Q: What chemical problem does this site on aspartate 1-decarboxylase pose for an antibody?

A: Its strands and loops are rich in lysine, with scattered acids and few large hydrophobic groups. A binder must accommodate those charges while finding something to rest against. All structures and outcomes here are model predictions, and none comes from an experiment.

Q: These are the starting sequences.

Target: MNISLLRTKIHRATVTGADLNYEGSVSICPDLIKASGLLMNERVDIYNCNNGARFSTYVIKGKKGEICLNGAAARHVQKGDLVIICSYCGLSMDEAKKHEPTVVFVNAKNKVTEKRKEDRKNNK

Antibody Fv: VH: EVQLVESGGALVQPGRSLRLSCAASGFTLSKYFMHWVRQAPGKGLEWVSGIRANVNLTGYADSVKGRFTISRDNAKNSLYLQVNSLRAEDTALYYCVKADPYYDREEFDTPYFEYWGQGTLVTVSS VL: DIVMTQFPLSLPVTPGEPASISCRSSQSLNPFNSDADLDWYLQKPGQSPQLLIYLLSNRASGVPDRFSGSGSGTDFTLKISRVEAEDVGVYYCMQAIKGYTFGQGTRLEIK

Modelled complex:
Amino acid sequence: MNISLLRTKIHRATVTGADLNYEGSVSICPDLIKASGLLMNERVDIYNCNNGARFSTYVIKGKKGEICLNGAAARHVQKGDLVIICSYCGLSMDEAKKHEPTVVFVNAKNKVTEKRKEDRKNNK
Amino acid sequence: EVQLVESGGALVQPGRSLRLSCAASGFTLSKYFMHWVRQAPGKGLEWVSGIRANVNLTGYADSVKGRFTISRDNAKNSLYLQVNSLRAEDTALYYCVKADPYYDREEFDTPYFEYWGQGTLVTVSS
Amino acid sequence: DIVMTQFPLSLPVTPGEPASISCRSSQSLNPFNSDADLDWYLQKPGQSPQLLIYLLSNRASGVPDRFSGSGSGTDFTLKISRVEAEDVGVYYCMQAIKGYTFGQGTRLEIK
């Protein structure tokens, strides 16, 4: 039996653009892709902290500092909004007991300030 | 021409409140990141608070959280800092600072504190 | 919080000579990112601070090319190739990766 757990999260990133002229996707800064471990075309759920919108899309590589919502997703955001970008994974019960999600924190220019992983015990 | 004119600084007793104002001209204030940075007499610079462009998202230094409130009035093109429960260590010259929001899709590498006002002096003394 | 420490705190110089100001951070300013967000500001006597260098090495508009910034990790340097009388003031470094933290300042004075 597999259950769905948080795989990785980019917490409170700043939306830098919204573009209705492209296929539905989210363009993500390369440093954030690297820090989060997100893959190209991976499905993500996005939560808008400013307006409460919740929607899904997929990852594409963006420019440095960029978080741009493309296509229909662009209707759910404006520049400057804070969003949470989440990916989930299916794990067996045994895998789930050992799982620690990756959480990436950023500043106002979408630069990584903190990353958590297997070091949750160091935070006790 | 960009101008930032601070006002509202005064000599006050501890525990009192003041409202600092920054009148902006030459640009639309709501389209830019705006900050307050202070400088105690004879001391260095300390960031106090900021408000983001386009949205009402605010940040505060730990030393002022819960006591200070940043806001803006788009109709008056003005930035405010409500400073409550003032302490001696809040004595400083308070600068209004304008920053590019970096939201331009063409270029994201912009200065953090680009234009500074002249400052308004807050003195907290018994 | 990231602590920024400047050296020296006071820097007397002879006009025409080079000057170098060091800034050290308590944590690496680019551990997760390709670039460090380190700025330099100059506060001339009786004036508000003005932007000098942003994002490590970019000169602000109107800043002479005798000013240059460099560094990585925790160690950063502002260099003035030939000091002029108008360069007198207090120089501050500032990190912007996690919050905004200034160094304590370096006072540059003419001998």

Numbering is sequential along each chain. H: and L: mark the heavy and light chains, and unprefixed residues belong to the target. Each mutant is built on the best design so far and compared with it. How does H:P101V/L:I97L fare?

A: It ranks higher, and both edits are carried forward. In CDR-H3, proline made no steady contact, whereas H:V101 rests against K109. In CDR-L3, L:L97 keeps the backbone hydrogen bond to N107 and also reaches T113. Both may improve the nonpolar fit, though their contributions cannot be separated.

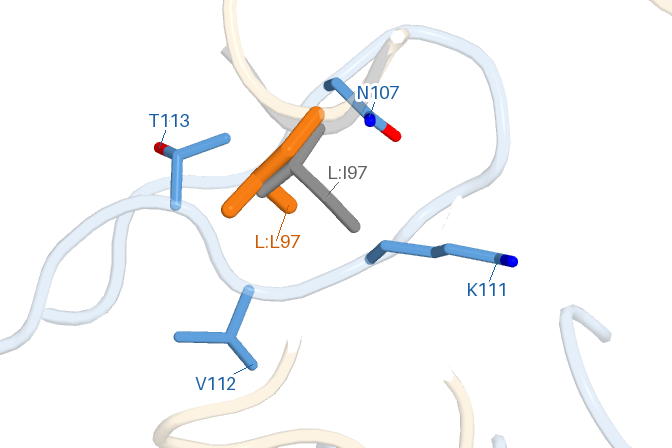
L:I97L near N107 and T113, with the old side chain gray, the new one orange and target residues blue. Throughout, dashed lines are the polar contacts of just the one model drawn; a bond that most other predictions lack is treated as absent in the text.

Q: What about H:F108R/H:D109Q?

A: This mutant ranks far lower and cannot be placed reliably on the target. In CDR-H3, H:F108 lay across T16, K64, G65 and E66, and H:D109 formed a salt bridge with K64. Adding a positive charge while removing a negative one probably suits this lysine-rich patch poorly.

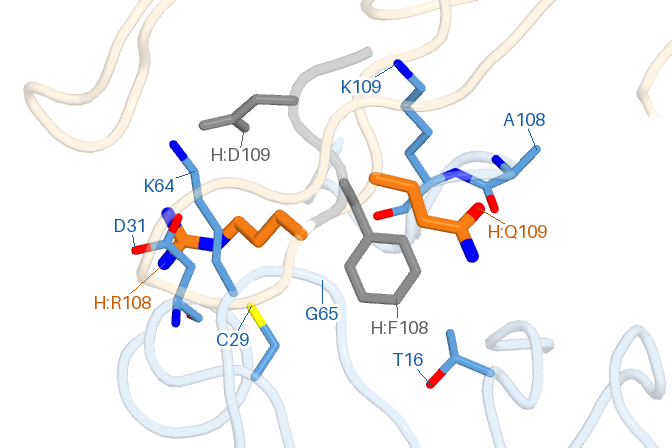
H:F108R/H:D109Q overlaid on the earlier pose, near T16, K64 and G65.

Q: And H:F33W/L:L97Q?

A: It ranks far lower, with no dependable binding arrangement. H:F33 in CDR-H1 touched A108, and L:L97 touched T113. Tryptophan may crowd the first contact, or polar glutamine may serve the second poorly.

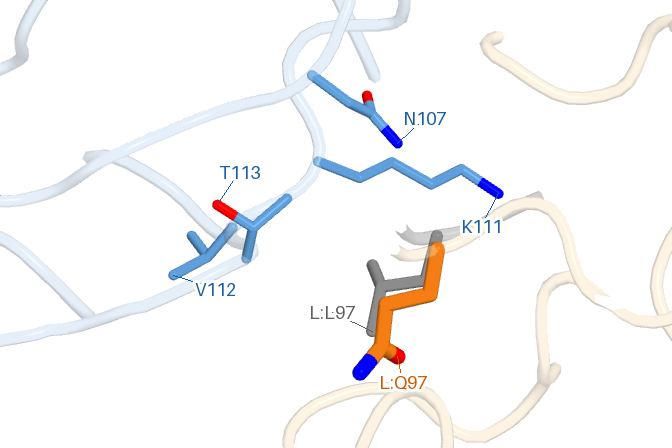
L:L97Q overlaid on the earlier pose, near N107 and T113.

Q: How does L:D37L/L:L55F/L:L97W do?

A: The mutant ranks far lower, and its position on the target is uncertain. L:D37 in CDR-L1 paired with K111, which L:L55 in CDR-L2 only grazed. Leucine cannot replace that salt bridge, and the larger rings at L:55 and L:97 may add crowding.

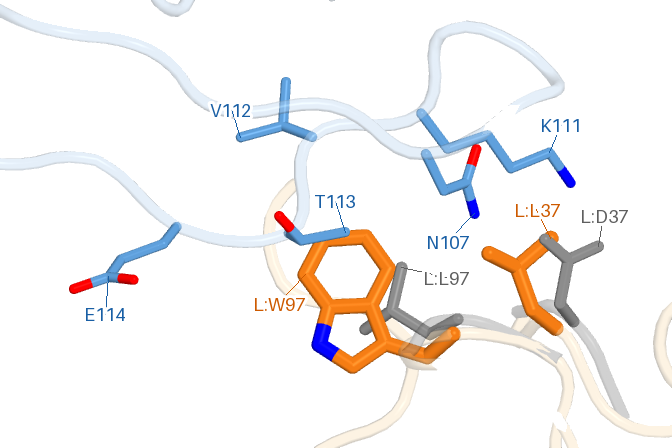
L:L97W/L:D37L overlaid on the earlier pose, near N107, K111 and T113.

Q: What happens with H:A99E/H:E107I/L:S34T?

A: It ranks higher and becomes the best design so far. Two CDR-H3 positions that lacked steady contacts now engage. H:E99 forms a salt bridge with K109, while H:I107 nestles against T16, G65 and K109 and makes a backbone-to-backbone hydrogen bond with K64. Nearby, H:R105 gains a backbone bond to T16. In CDR-L1, L:T34 loses serine's hydrogen bonds to D31.

The heavy-chain gains plausibly outweigh that loss. Lysine offers both a charged tip and a hydrocarbon stem, so an acid and an aliphatic side chain can share K109.

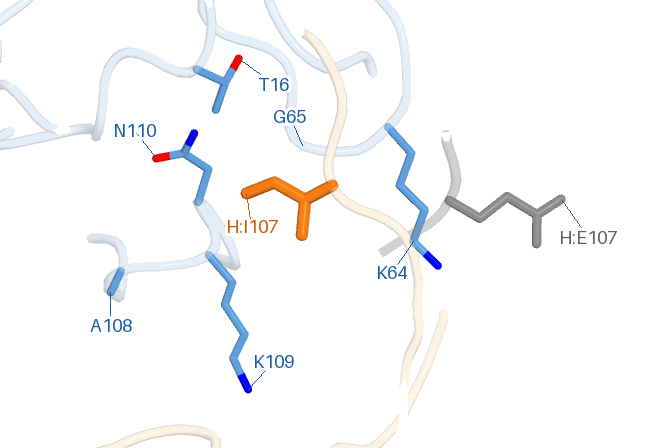
H:E107I near T16, K64, G65 and K109, with the old binder overlaid on the new pose.

Q: Where does H:V55T/H:Y112G land?

A: It ranks higher, so both edits stay. In CDR-H2, threonine is about valine's size and keeps the contact with G80. In CDR-H3, glycine gives up tyrosine's contact with K109 and its hydrogen bond to K111. The contacts do not explain the improvement.

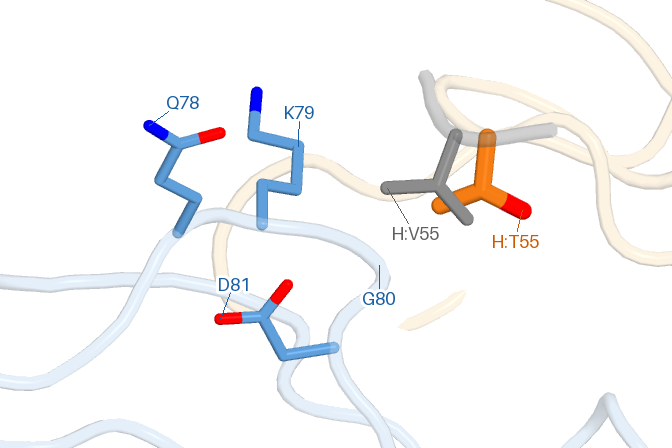
H:V55T beside K79 and G80.

Q: What does H:E106Y/L:D35W do?

A: The design ranks far lower, with no trustworthy placement. H:E106 in CDR-H3 now has a salt bridge with K63, and L:D35 in CDR-L1 has one with K64. The mutant replaces both acids with bulky, neutral rings, probably leaving those adjacent lysines without good partners.

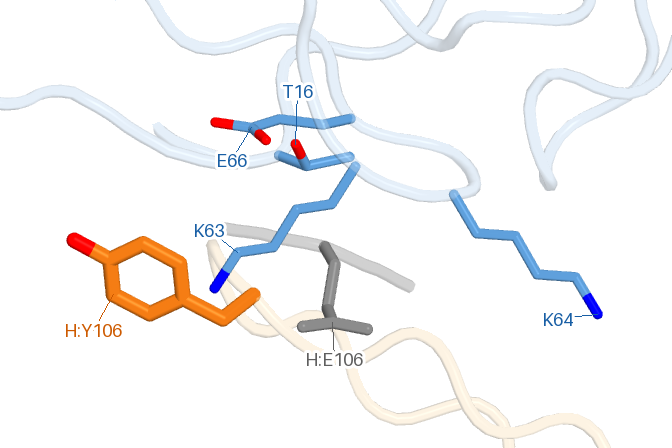
H:E106Y overlaid on the earlier pose, near K63 and K64.

Q: How about H:F33A/H:R105P/H:I107S?

A: This one ranks far lower. The antibody shifts, and none of the new residues holds a steady contact. Alanine loses the touch on A108, and serine loses isoleucine's broad contact around T16 and K109. H:R105 had salt bridges to D19 and E66 as well as backbone bonding to T16. Proline has neither a charge nor a backbone NH, and may also reshape CDR-H3. Any of these losses could matter.

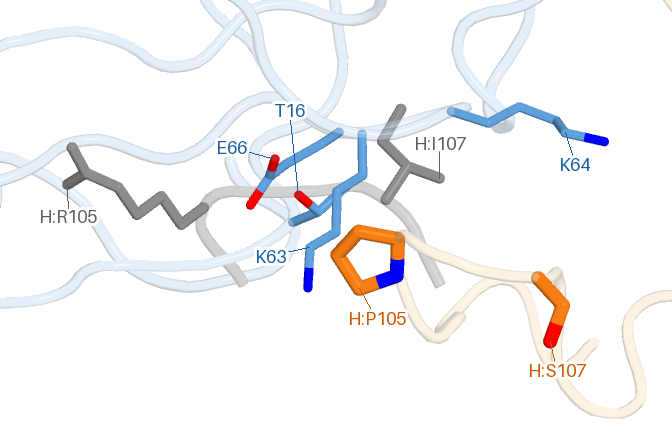
H:R105P/H:I107S near T16, K64 and E66, with the old binder overlaid on the new pose.

Q: And H:E99F/L:N33D?

A: It ranks far lower. H:F99 still touches K109 but cannot form a salt bridge. In CDR-L1, L:N33 lay against K111 and hydrogen-bonded to the V112 backbone, whereas aspartate pairs with the target's K34 instead. The antibody also shifts, so the new charge pair seems a poor exchange for what is lost.

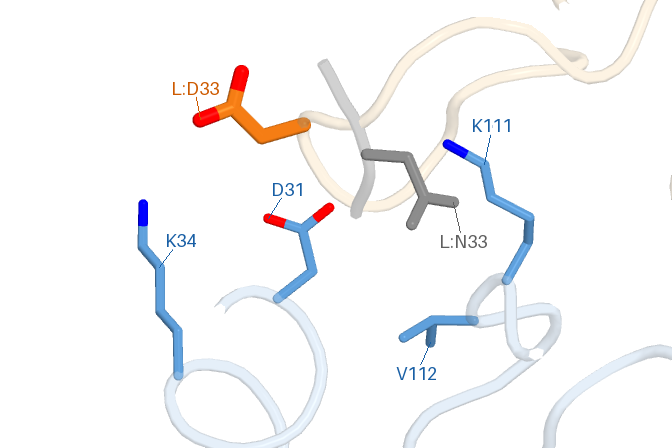
L:N33D among the target's D31, K34, K111 and V112.

Q: What comes of H:N54I/L:L97F?

A: It ranks about level, and the best design so far stays as it is. H:I54 in CDR-H2 touches K79, as asparagine did. L:F97 keeps the N107 backbone bond and the T113 contact, although L:N33 loses its bond to V112. Both positions appear to have some latitude, and a ring can evidently fit at L:97.

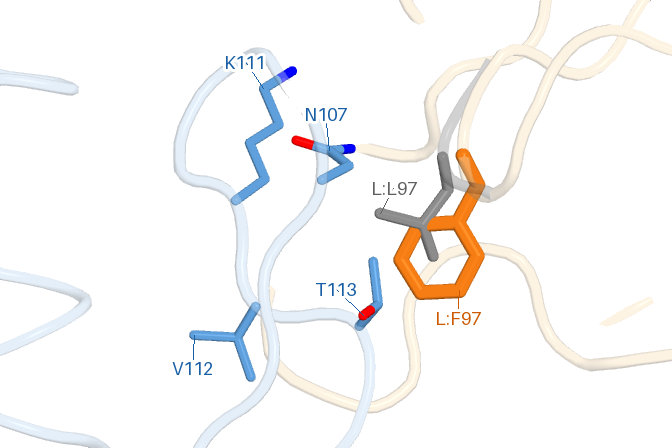
L:L97F beside N107 and T113.

Q: How does H:I107E/H:D109S/L:L97I compare?

A: It ranks far lower and has no reliable placement. H:E107 and L:I97 restore starting residues, undoing changes that came with closer nonpolar contact. H:D109 by now bridges K109 and K111, and neutral serine cannot supply that charge. The combined losses probably destabilize the interface.

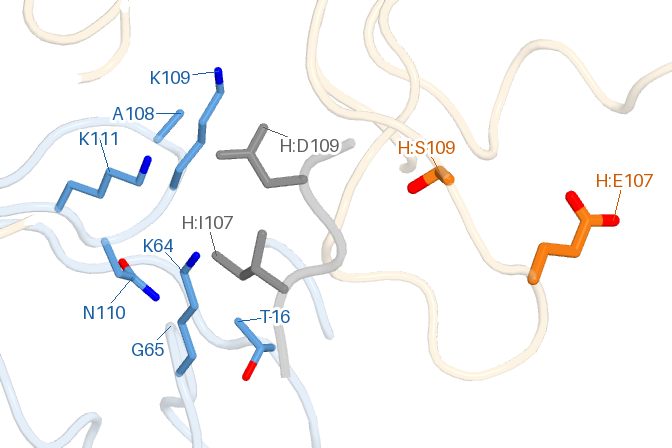
H:I107E/H:D109S overlaid on the earlier pose, near T16, K109 and K111.

Q: What about H:E106K/L:N33D?

A: The pair ranks lower. Lysine at H:106 loses the K63 salt bridge and only brushes that area, as might be expected of like charges. L:D33 again trades K111 and V112 for K34, and neighboring L:F32 loses touch with T113. Either edit could account for the drop.

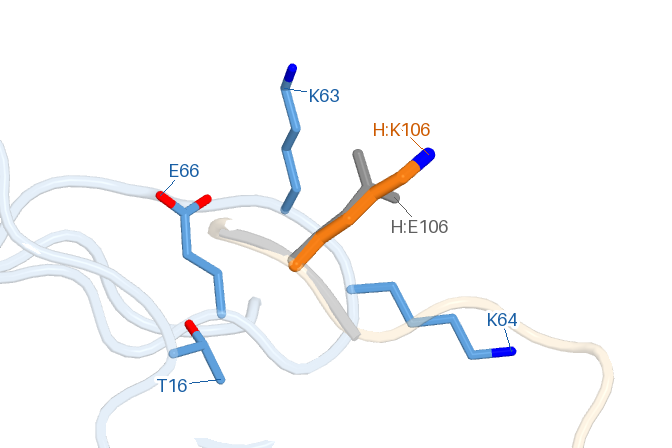
H:E106K near K63, K64 and E66.

Q: And H:E106L/L:D35L?

A: That mutant ranks far lower. Neither leucine makes steady contact, so the salt bridges to K63 and K64 disappear with nothing in their place. Since both rings and leucines fare badly at this pair of positions, lost charge is a likelier explanation than bulk alone.

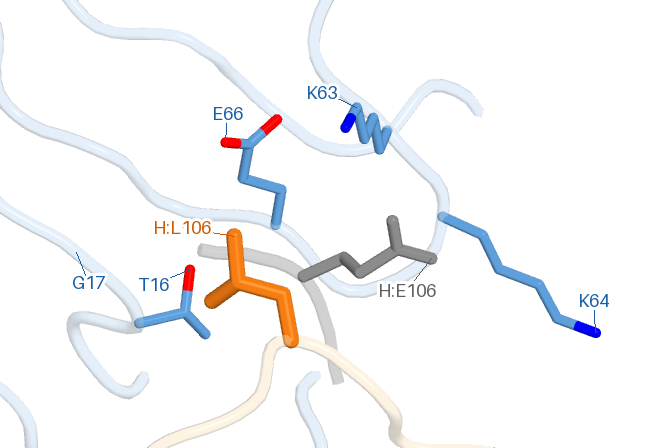
H:E106L near K63, K64 and E66.

Q: How does H:I107L/H:D109E turn out?

A: It ranks lower. Leucine keeps the K64 backbone bond and touches G65 and K109, but loses T16 and N110. Glutamate retains the K111 salt bridge and loses the one to K109. Charge and hydrophobic character are preserved, which suggests that branching or reach matters here.

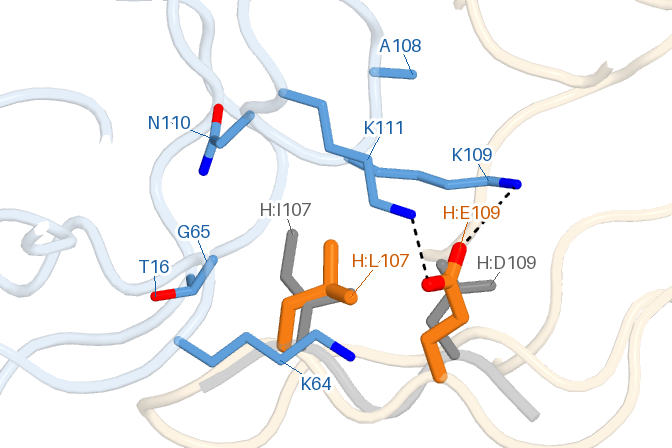
H:I107L/H:D109E near T16, K109, N110 and K111.

Q: What happens with H:F33H/H:R52S?

A: It ranks far lower, and where it sits is unclear. H:F33 and H:R52, the latter in CDR-H2, both rested on A108, and the arginine also hydrogen-bonded to T14. Serine is probably too short for that role, while histidine offers a smaller, more polar ring.

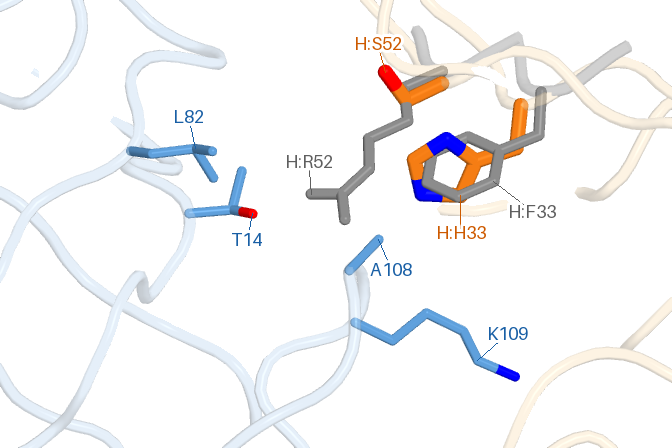
H:R52S/H:F33H overlaid on the earlier pose, near T14 and A108.

Q: And H:I107L/H:G112T?

A: This mutant ranks lower. Leucine touches T16 and K109 but loses G65, N110 and the K64 backbone bond. Threonine adds only a glancing contact with K109. Both mutants carrying H:L107 cover less of the target there, hinting that isoleucine fits better, though neither isolates the edit.

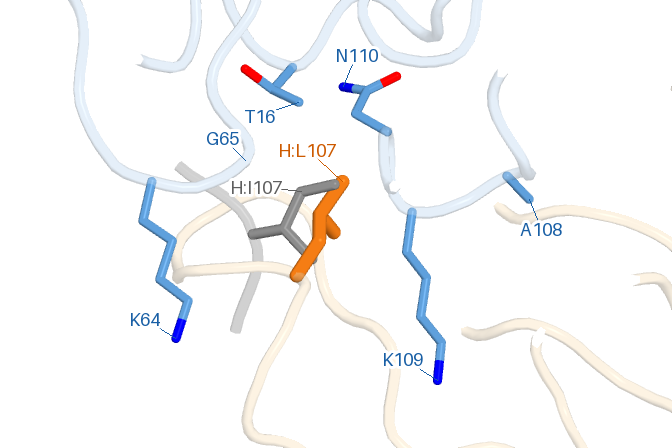
H:I107L near T16, K64, G65 and K109.

Q: Which design is best overall?

A: The one carrying H:V55T/H:A99E/H:P101V/H:E107I/H:Y112G/L:S34T/L:I97L. It ranks far higher than the start, with moderate confidence in its predicted interface.

Its sequence: VH: EVQLVESGGALVQPGRSLRLSCAASGFTLSKYFMHWVRQAPGKGLEWVSGIRANTNLTGYADSVKGRFTISRDNAKNSLYLQVNSLRAEDTALYYCVKEDVYYDREIFDTPGFEYWGQGTLVTVSS VL: DIVMTQFPLSLPVTPGEPASISCRSSQSLNPFNTDADLDWYLQKPGQSPQLLIYLLSNRASGVPDRFSGSGSGTDFTLKISRVEAEDVGVYYCMQALKGYTFGQGTRLEIK

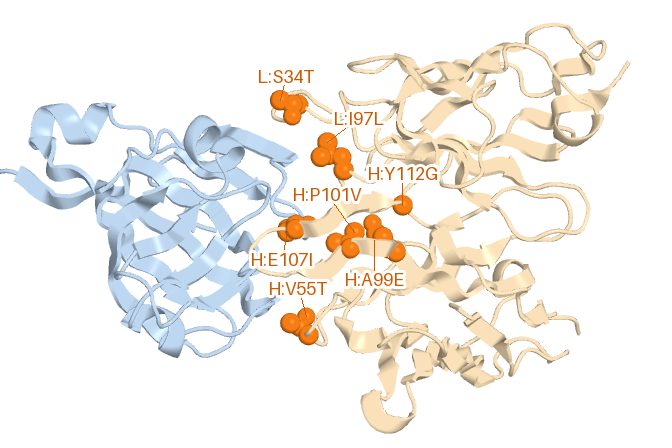
The final complex, with the target pale blue, the binder pale orange and side chains that differ from the start as orange spheres.

Q: What does this target want from a binder?

A: Every mutant combines edits, so preferences at single positions are inferences. The predictions favor acids facing the lysines: H:E99 at K109, H:D109 between K109 and K111, H:E106 at K63, L:D35 at K64 and L:D37 at K111. Arginine suits H:105, where it meets D19 and E66, and H:52, where it reaches T14.

Among those charges, they favor well-fitted nonpolar groups: isoleucine at H:107, valine at H:101, phenylalanine at H:33, and leucine or phenylalanine at L:97. H:Y103 and L:F32 also make broad contacts, though neither is varied.

The predictions disfavor neutralizing or reversing the paired acids, making the nonpolar contacts polar, and replacing L:N33 with an acid that turns toward K34. Even conservative swaps call for care at H:107 and H:109, where shape appears to count alongside chemistry.